Q: Which surface of the target does this minibinder cover?

A: A largely helical face of a putative DNA-binding protein from Clostridium botulinum, where hydrophobic side chains lie alongside charged ones. Every structure here is computed, and every binding verdict is predicted from a modelled interface, not measured.

Q: The target sequence is: MYSKNIANSYIPNYLNRYIQAKKGNLDLLKNNYIYWNEVVYVVKNRLKEIRMREYLMDQKAFAEMLGIKKSTYNTIELNKVQGNAETLLTIAKALNRKVEDIWYLED

The starting binder, with three helices, is: MTNKEIKEIAQEVFEEVAGVEEDLKGLSEEEAELIMMKAVFKMIVKLGGDPSPEDLLKAHAVYKLKVQTKLQEQ

Backbone model:
């Protein structure tokens, strides 16, 4: 079974400490989780386009097809959370697409 | 740095680190942690040695997407 560290969506402690040190003491003291989540979600996804243009489903039907709770799917589609690696792989497999064809960094 | 340059750096780091692993799924937790630490170090160097948090996070995010794609293919 593959390691969660190799595939997981969380950021390792050493990367988090580097980011906090560079952003200054205000970020370190007040809202690490909120600031960190905002910075982490720099990648975008194509889930809404795929759902609406290729599958022609609402969020409820699409989430059911993927085997994911609607509320969980909604937050991932809106890019409020990325989800863990297992969830991303489940979605990518169900859609028969590569992970990097669904999630991407804009040019 | 531009996002295009950051993506190129993330691709280079992937090819040098996770991309050379024959069996990502077979790695222990300790091996996977060391490989990720190696990748982050290479990102910092290739981004000029003192990258902004935003640039490092972008490179890390792209690197992770490539790792997940490779896991999907195995």
């Amino acid at each position: 079974m593959y390691s969660k560290n190799i595939a997981n969506s969380y950021i390792p402690n050493y990367l988090n400490r580097y980011i906090q040190a560079k952003k200054g003491n205000l970020d370190l003291l007040k809202n690490n989780y909120i600031y960190w989540n905002e910075v982490v979600y720099v990648v975008k996804n194509r889930l809404k386009e795929i759902r609406m243009r290729e599958y022609l489903m609402d969020q409820k039907a699409f989430a059911e097809m993927l085997g994911i709770k609607k509320s969980t799917y909604n937050t991932i589609e809106l890019n409020k959370v990325q989800g863990n690696a297992e969830t991303l792989l489940t979605i990518a497999k169900a859609l028969n697409r590569k992970v990097e064809d669904i999630w991407y960094l804009e040019d | 740095m531009t996002n295009k340059e950051i993506k190129e750096i993330a691709q280079e780091v992937f090819e040098e680190v996770a991309g050379v692993e024959e069996d990502l799924k077979g790695l222990s937790e300790e091996e996977a942690e060391l490989i990720m630490m190696k990748a982050v170090f290479k990102m910092i160097v290739k981004l000029g040695g003192d990258p902004s948090p935003e640039d490092l996070l972008k490179a890390h995010a792209v690197y992770k997407l490539k790792v997940q794609t490779k896991l999907q293919e195995q």

Binder Met37, in helix 2, touches target Tyr14. In helix 3, Lys64 and Gln68 hydrogen-bond to the target backbone from Ala7 to Ser9. With the binder mutations p.Met37Gln, p.Lys64Leu and p.Gln68Ala, would binding suffer?

A: No, predicted binding improves, and this becomes the template, the design later variants build on. The pose shifts: Gln37 meets target Pro12, Leu64 target Trp36 and Val39, and Ala68 target Val99. Leucine plausibly suits that hydrophobic patch, though the mutations share the credit.

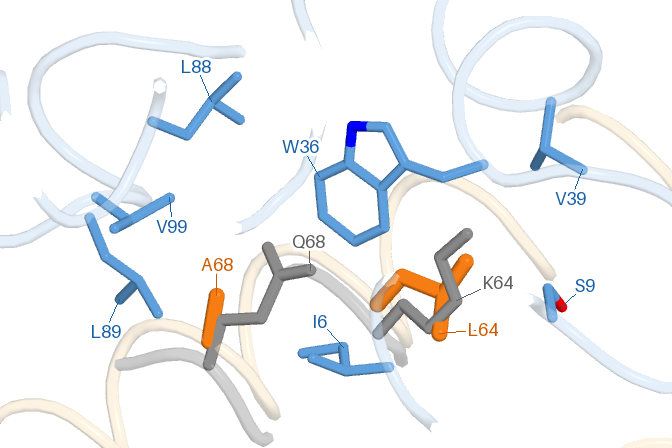
Mutations p.Lys64Leu and p.Gln68Ala near target Trp36, Val39 and Val99, with old side chains gray, new ones orange and target residues blue. Throughout, dashed lines are the polar contacts of just the one model drawn; the discussion ignores those that don't recur across predictions.

Q: Binder Leu24, in a loop, and Glu29, in helix 2, lack steady contacts. What is expected of p.Leu24Val with p.Glu29Arg?

A: Probably unchanged binding, so the template stays. In a shifted pose, Val24 reaches target Tyr2 and Arg29 target Asn5, apparently adding little.

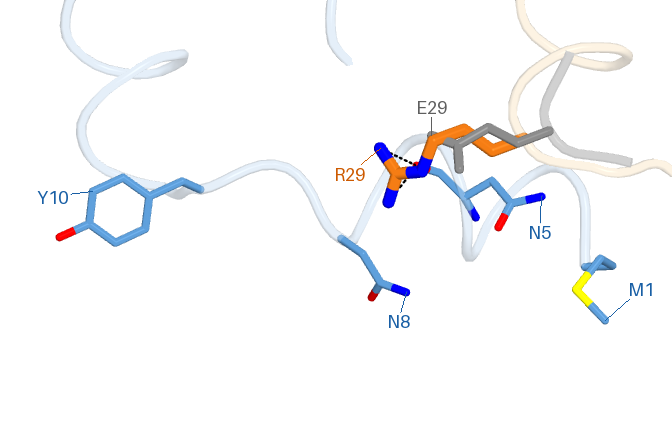
Mutation p.Glu29Arg near target Asn5 and Asn8.

Q: In helix 3, Pro53 touches target Lys22 and Lys23, His60 touches target Val39, and Tyr63 has no steady partner. Do p.Pro53Glu, p.His60Asn and p.Tyr63Phe leave binding intact?

A: No, they impair predicted binding. Asn60 hydrogen-bonds to target Tyr14, while Glu53 and Phe63 hold nothing steadily. The binder shifts and its Leu64 leaves target Val39, which may contribute.

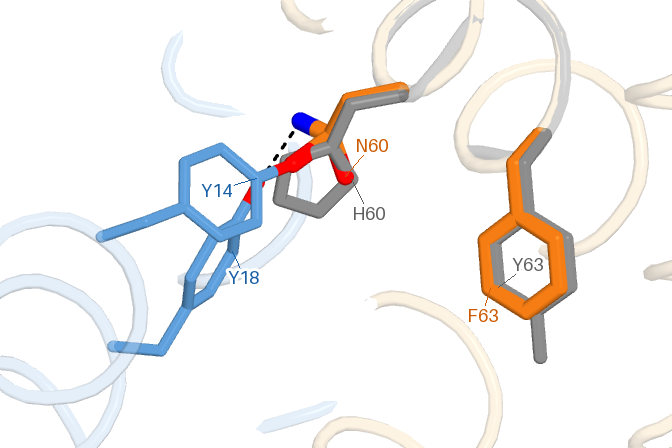
Mutations p.His60Asn and p.Tyr63Phe with target Tyr14 and Tyr18, the old binder laid onto the new pose.

Q: Binder Leu64 rests on target Trp36 and Val39, and Thr69 on target Lys98 and Glu100. Is the p.Leu64Asn, p.Thr69Asn variant stronger or weaker than the template?

A: Weaker, by prediction. The pose moves, and Asn69 hydrogen-bonds to target Val99 and Glu100, but Asn64 leaves the hydrophobic patch. Lost packing probably outweighs the added bonds.

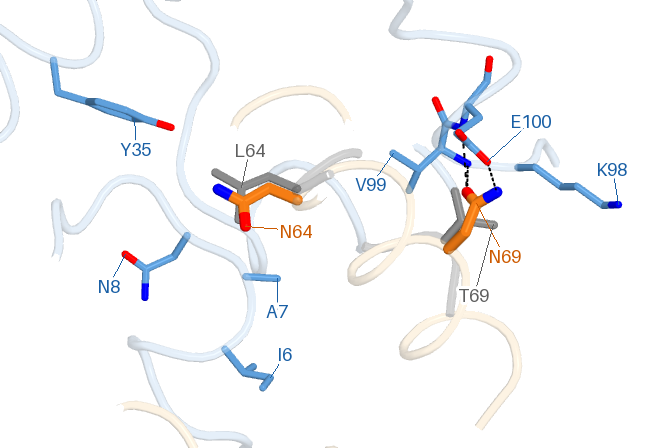
Mutations p.Leu64Asn and p.Thr69Asn near target Ala7, Val99 and Glu100.

Q: Binder Phe41, in helix 2, grazes target Tyr14, and Pro53 touches target Lys22 and Lys23. Would binding suffer with p.Phe41Glu and p.Pro53Glu?

A: No, computed binding improves, making this the template. Glu41 has no steady contact, while Glu53 meets target Ile19 and forms a salt bridge with target Lys23, despite target Glu38 nearby. That bridge may help; the earlier Glu53 variant lacks it.

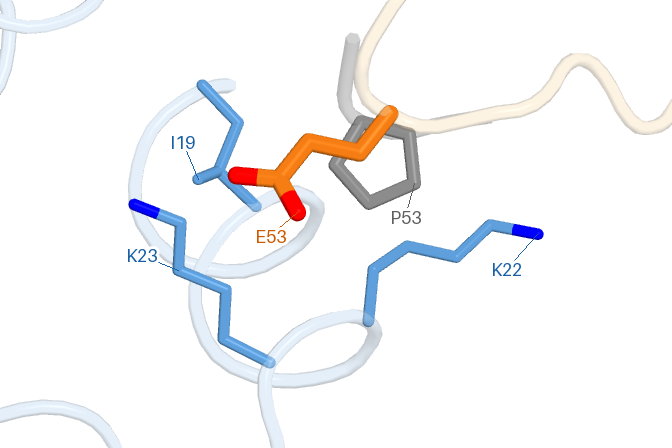
Mutation p.Pro53Glu near target Ile19, Lys22 and Lys23.

Q: Binder Leu24 has no steady partner, while Lys58, in helix 3, lies against target Val42 and Leu105. What is expected of p.Leu24Phe with p.Lys58Phe?

A: Probably much diminished binding. Phe24 reaches target Ile6, and Phe58 keeps only target Leu105. Binder Asn3 and Gln72 also lose packing, so the rings may disturb the wider fit.

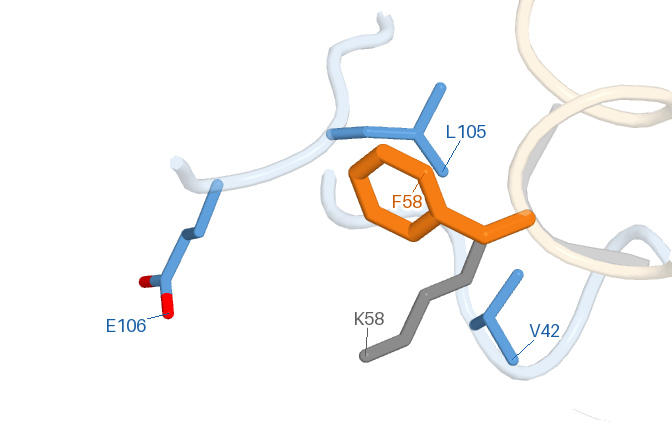
Mutation p.Lys58Phe near target Val42 and Leu105.

Q: Binder Glu53 pairs with target Lys23, and Lys58 touches target Val42 and Leu105. Do p.Glu53Asn and p.Lys58Ala leave binding intact?

A: Yes, predicted binding is essentially untouched, and the template stays. Asn53 only brushes target Pro12, and Ala58 keeps target Leu105. New packing in a shifted pose, including Ala68 on target Trp36, may offset the lost bridge.

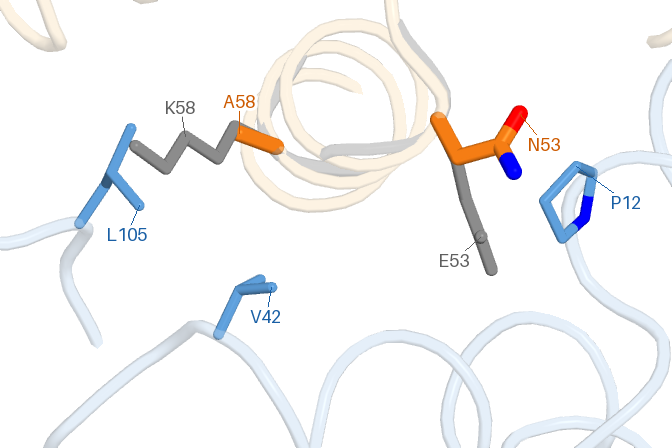
Mutations p.Glu53Asn and p.Lys58Ala with target Pro12, Val42 and Leu105, the old binder laid onto the new pose.

Q: Binder Met36, in helix 2, touches target Ile11. In helix 3, Leu65 meets target Trp103 and Leu71 grazes target Tyr2. Is the p.Met36Gly, p.Leu65Met, p.Leu71Met variant stronger or weaker?

A: Weaker, as modelled. Gly36 and Met71 make scant contact, while Met65 reaches further target residues, including Trp36, Val40 and Leu88. The contacts do not readily explain the loss.

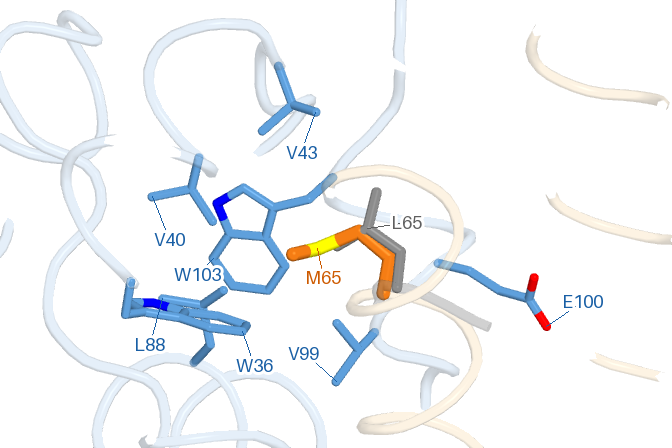
Mutation p.Leu65Met among target Trp36, Val40, Leu88 and Trp103.

Q: In helix 3, Leu57 covers target Ile19 and Leu65 target Trp103. Would binding suffer with p.Leu57Glu and p.Leu65Glu?

A: Yes, predicted binding suffers badly, and no reliable bound arrangement emerges. Burying charges against hydrophobic side chains is the likely cost.

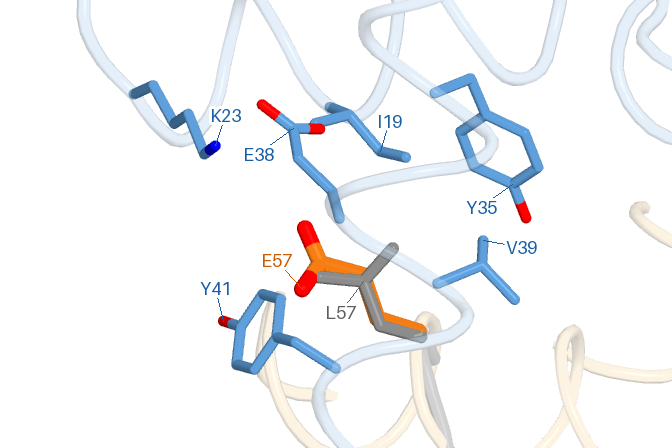
Mutation p.Leu57Glu near target Ile19 and Glu38, the variant laid onto the template's pose.

Q: Binder Lys7, in helix 1, bonds to target Leu105 and Asp107, loop residue Asp50 pairs with target Lys22, and Thr69 bonds to target Glu100's backbone. What is expected of p.Lys7Pro, p.Asp50Tyr and p.Thr69Val?

A: Probably greatly diminished binding, and the binder cannot be placed with confidence. Lost salt bridges and hydrogen bonds, plus proline within a helix, could all contribute.

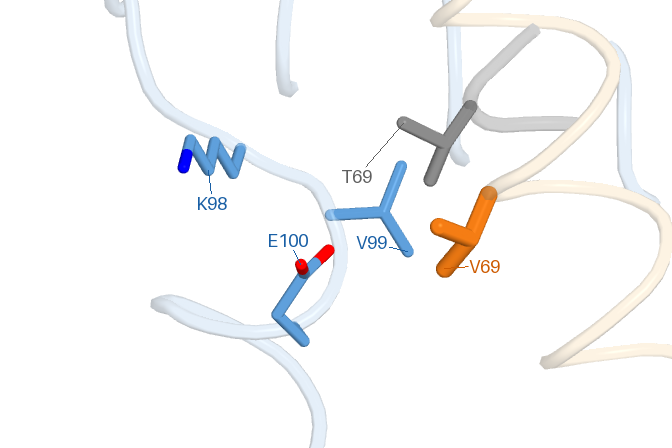
Mutation p.Thr69Val with target Lys98, Val99 and Glu100.

Q: Binder Asp23, in a loop, lacks steady contacts, Met36 touches target Ile11, and His60 touches target Leu15. Do p.Asp23Asn, p.Met36Gly and p.His60Asn leave binding intact?

A: Yes, and they improve predicted binding, giving a new template. Asn23 stays free, Gly36 grazes target Tyr10 and Pro12, and Asn60 keeps target Leu15. Binder Leu24 gains packing and a backbone hydrogen bond with target Tyr10. Glycine may make room for that ring, but Gly36 and Asn60 each also appear in a losing variant, so context seems to matter.

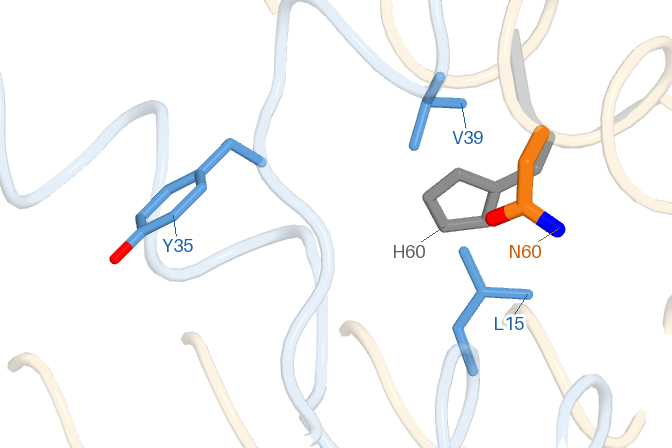
Mutation p.His60Asn near target Leu15, Tyr35 and Val39.

Q: Binder Glu41 now touches target Tyr14. In helix 3, Leu56 meets target Leu15 and Tyr18, and Val62 target Leu105. Is the p.Glu41Pro, p.Leu56Met, p.Val62Ser variant stronger or weaker?

A: Weaker, by prediction. Pro41 keeps target Tyr14, but Met56 holds only target Tyr18 and Ser62 loses contact. Reduced hydrophobic packing and proline straining helix 2 are plausible causes.

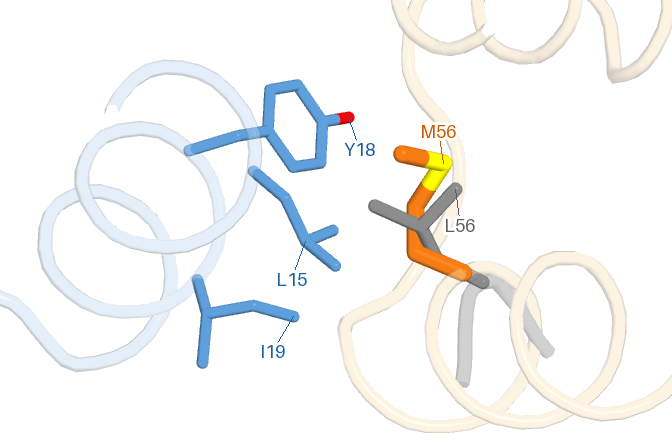
Mutation p.Leu56Met near target Leu15 and Tyr18.

Q: Binder Glu33, in helix 2, engages target Ser9, Pro12 and Asn13, while Leu64 sits among target Tyr10, Ile11, Trp36 and Val39. Would binding suffer with p.Glu33Asp and p.Leu64Ile?

A: Yes, modelled binding suffers. Asp33 loses the hydrogen bonds to target Ser9 and Asn13, and Ile64 misses target Val39. Length and branching seem to matter even when chemistry is conserved.

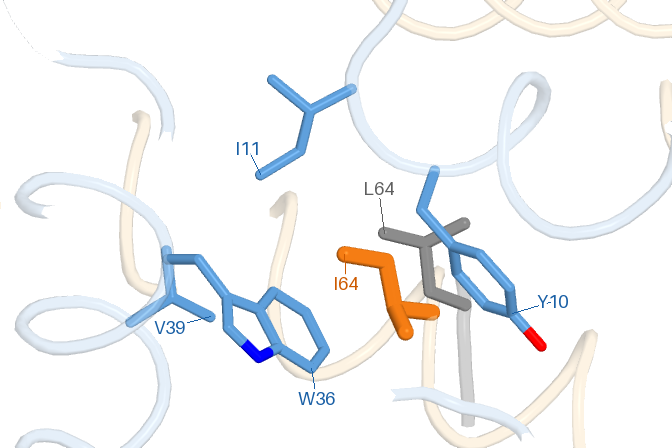
Mutation p.Leu64Ile among target Tyr10, Ile11, Trp36 and Val39.

Q: Binder Glu29 brushes target Ser9, and Ala61, in helix 3, sits against target Val39 and Val40. What is expected of p.Glu29Met with p.Ala61Glu?

A: Probably far weaker binding. Met29 meets target Asn5 and Glu61 hydrogen-bonds to the target backbone from Tyr41 to Val43, but binder Glu33 loses its hold. A larger, charged residue likely fits poorly against those valines.

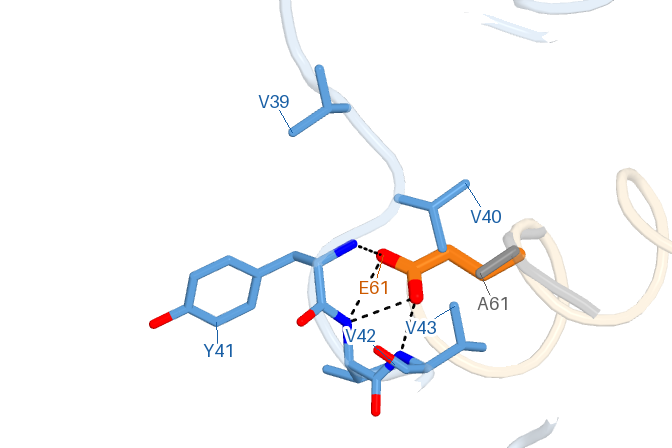
Mutation p.Ala61Glu beside target Val39 through Val43.

Q: In helix 3, Lys58 touches target Val42 and Leu105, Lys66 pairs with target Glu100, and Leu71 meets target Ala7. Do p.Lys58Gln, p.Lys66Met and p.Leu71Ala leave binding intact?

A: No, they severely impair predicted binding. Gln58 bonds to target Val42's backbone, Met66 has no partner, and Ala71 makes only glancing contact. The lost salt bridge may matter, as may a shift that loosens helix 1 from target Leu105.

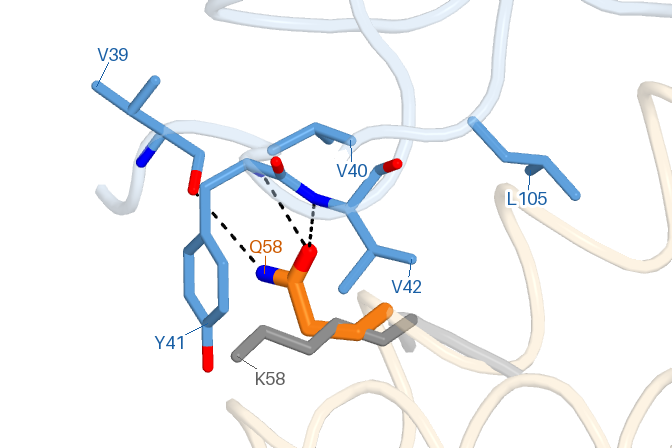
Mutation p.Lys58Gln near target Tyr41, Val42 and Leu105.

Q: Binder Glu53 pairs with target Lys23, Leu65 touches target Val99 and Trp103, and Leu71 target Ala7. Is the p.Glu53Gln, p.Leu65Phe, p.Leu71Gly variant stronger or weaker?

A: Far weaker, as computed. Gln53 loses the bridge, Phe65 adds target Val43, Glu100 and Tyr104, and Gly71 only skims target Ile6. The ring may crowd its site, while glycine may destabilize the helix.

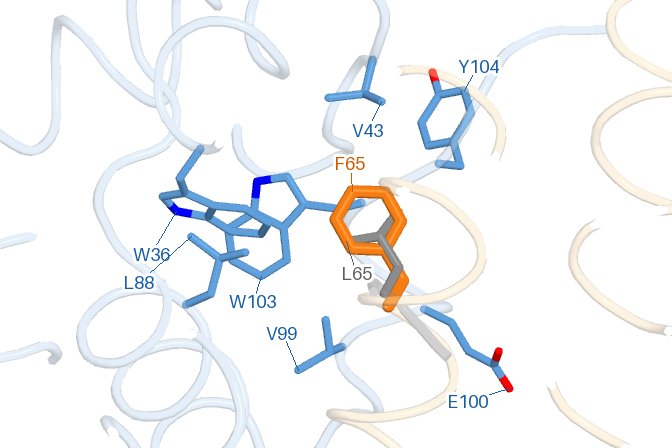
Mutation p.Leu65Phe among target Val43, Val99, Trp103 and Tyr104.

Q: Which design comes out best?

A: The one carrying p.Asp23Asn, p.Met36Gly, p.Met37Gln, p.Phe41Glu, p.Pro53Glu, p.His60Asn, p.Lys64Leu and p.Gln68Ala, predicted to bind far better than the start: MTNKEIKEIAQEVFEEVAGVEENLKGLSEEEAELIGQKAVEKMIVKLGGDPSEEDLLKANAVYLLKVATKLQEQ

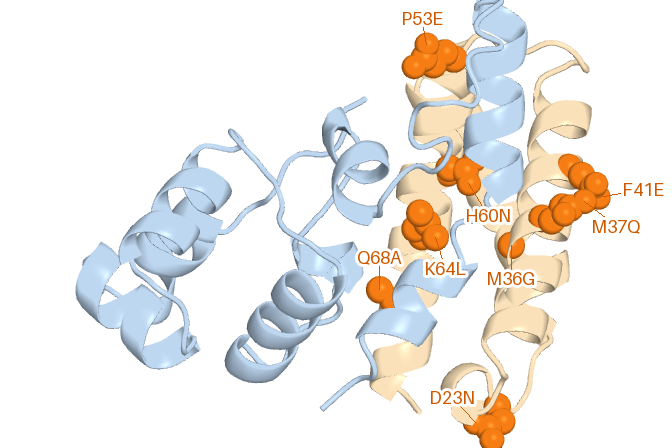
The final complex, target pale blue and binder pale orange, with side chains that differ from the start as orange spheres.

Q: What does this target want from a binder?

A: No mutation appears alone, so individual roles are inferred. The predictions favor a closely fitted hydrophobic face on helix 3: leucines at 56, 57, 64, 65 and 71, valine at 62, and small alanines at 61 and 68. Helix 2 and the preceding loop cover target Ser9 to Tyr14, with binder Glu33 supplying hydrogen bonds and Gly36 perhaps leaving room.

Around that face, they favor binder Lys7, Asp50, Glu53 and Lys66 opposite target Asp107, Lys22, Lys23 and Glu100, respectively, although the Glu53 bridge appears replaceable. Binder Thr69 and Gln72 add hydrogen bonds to the target backbone.

They disfavor variants that put charged or polar residues in place of that hydrophobic face, reshape Leu64 or Leu65, or add prolines within helices, even when new contacts appear.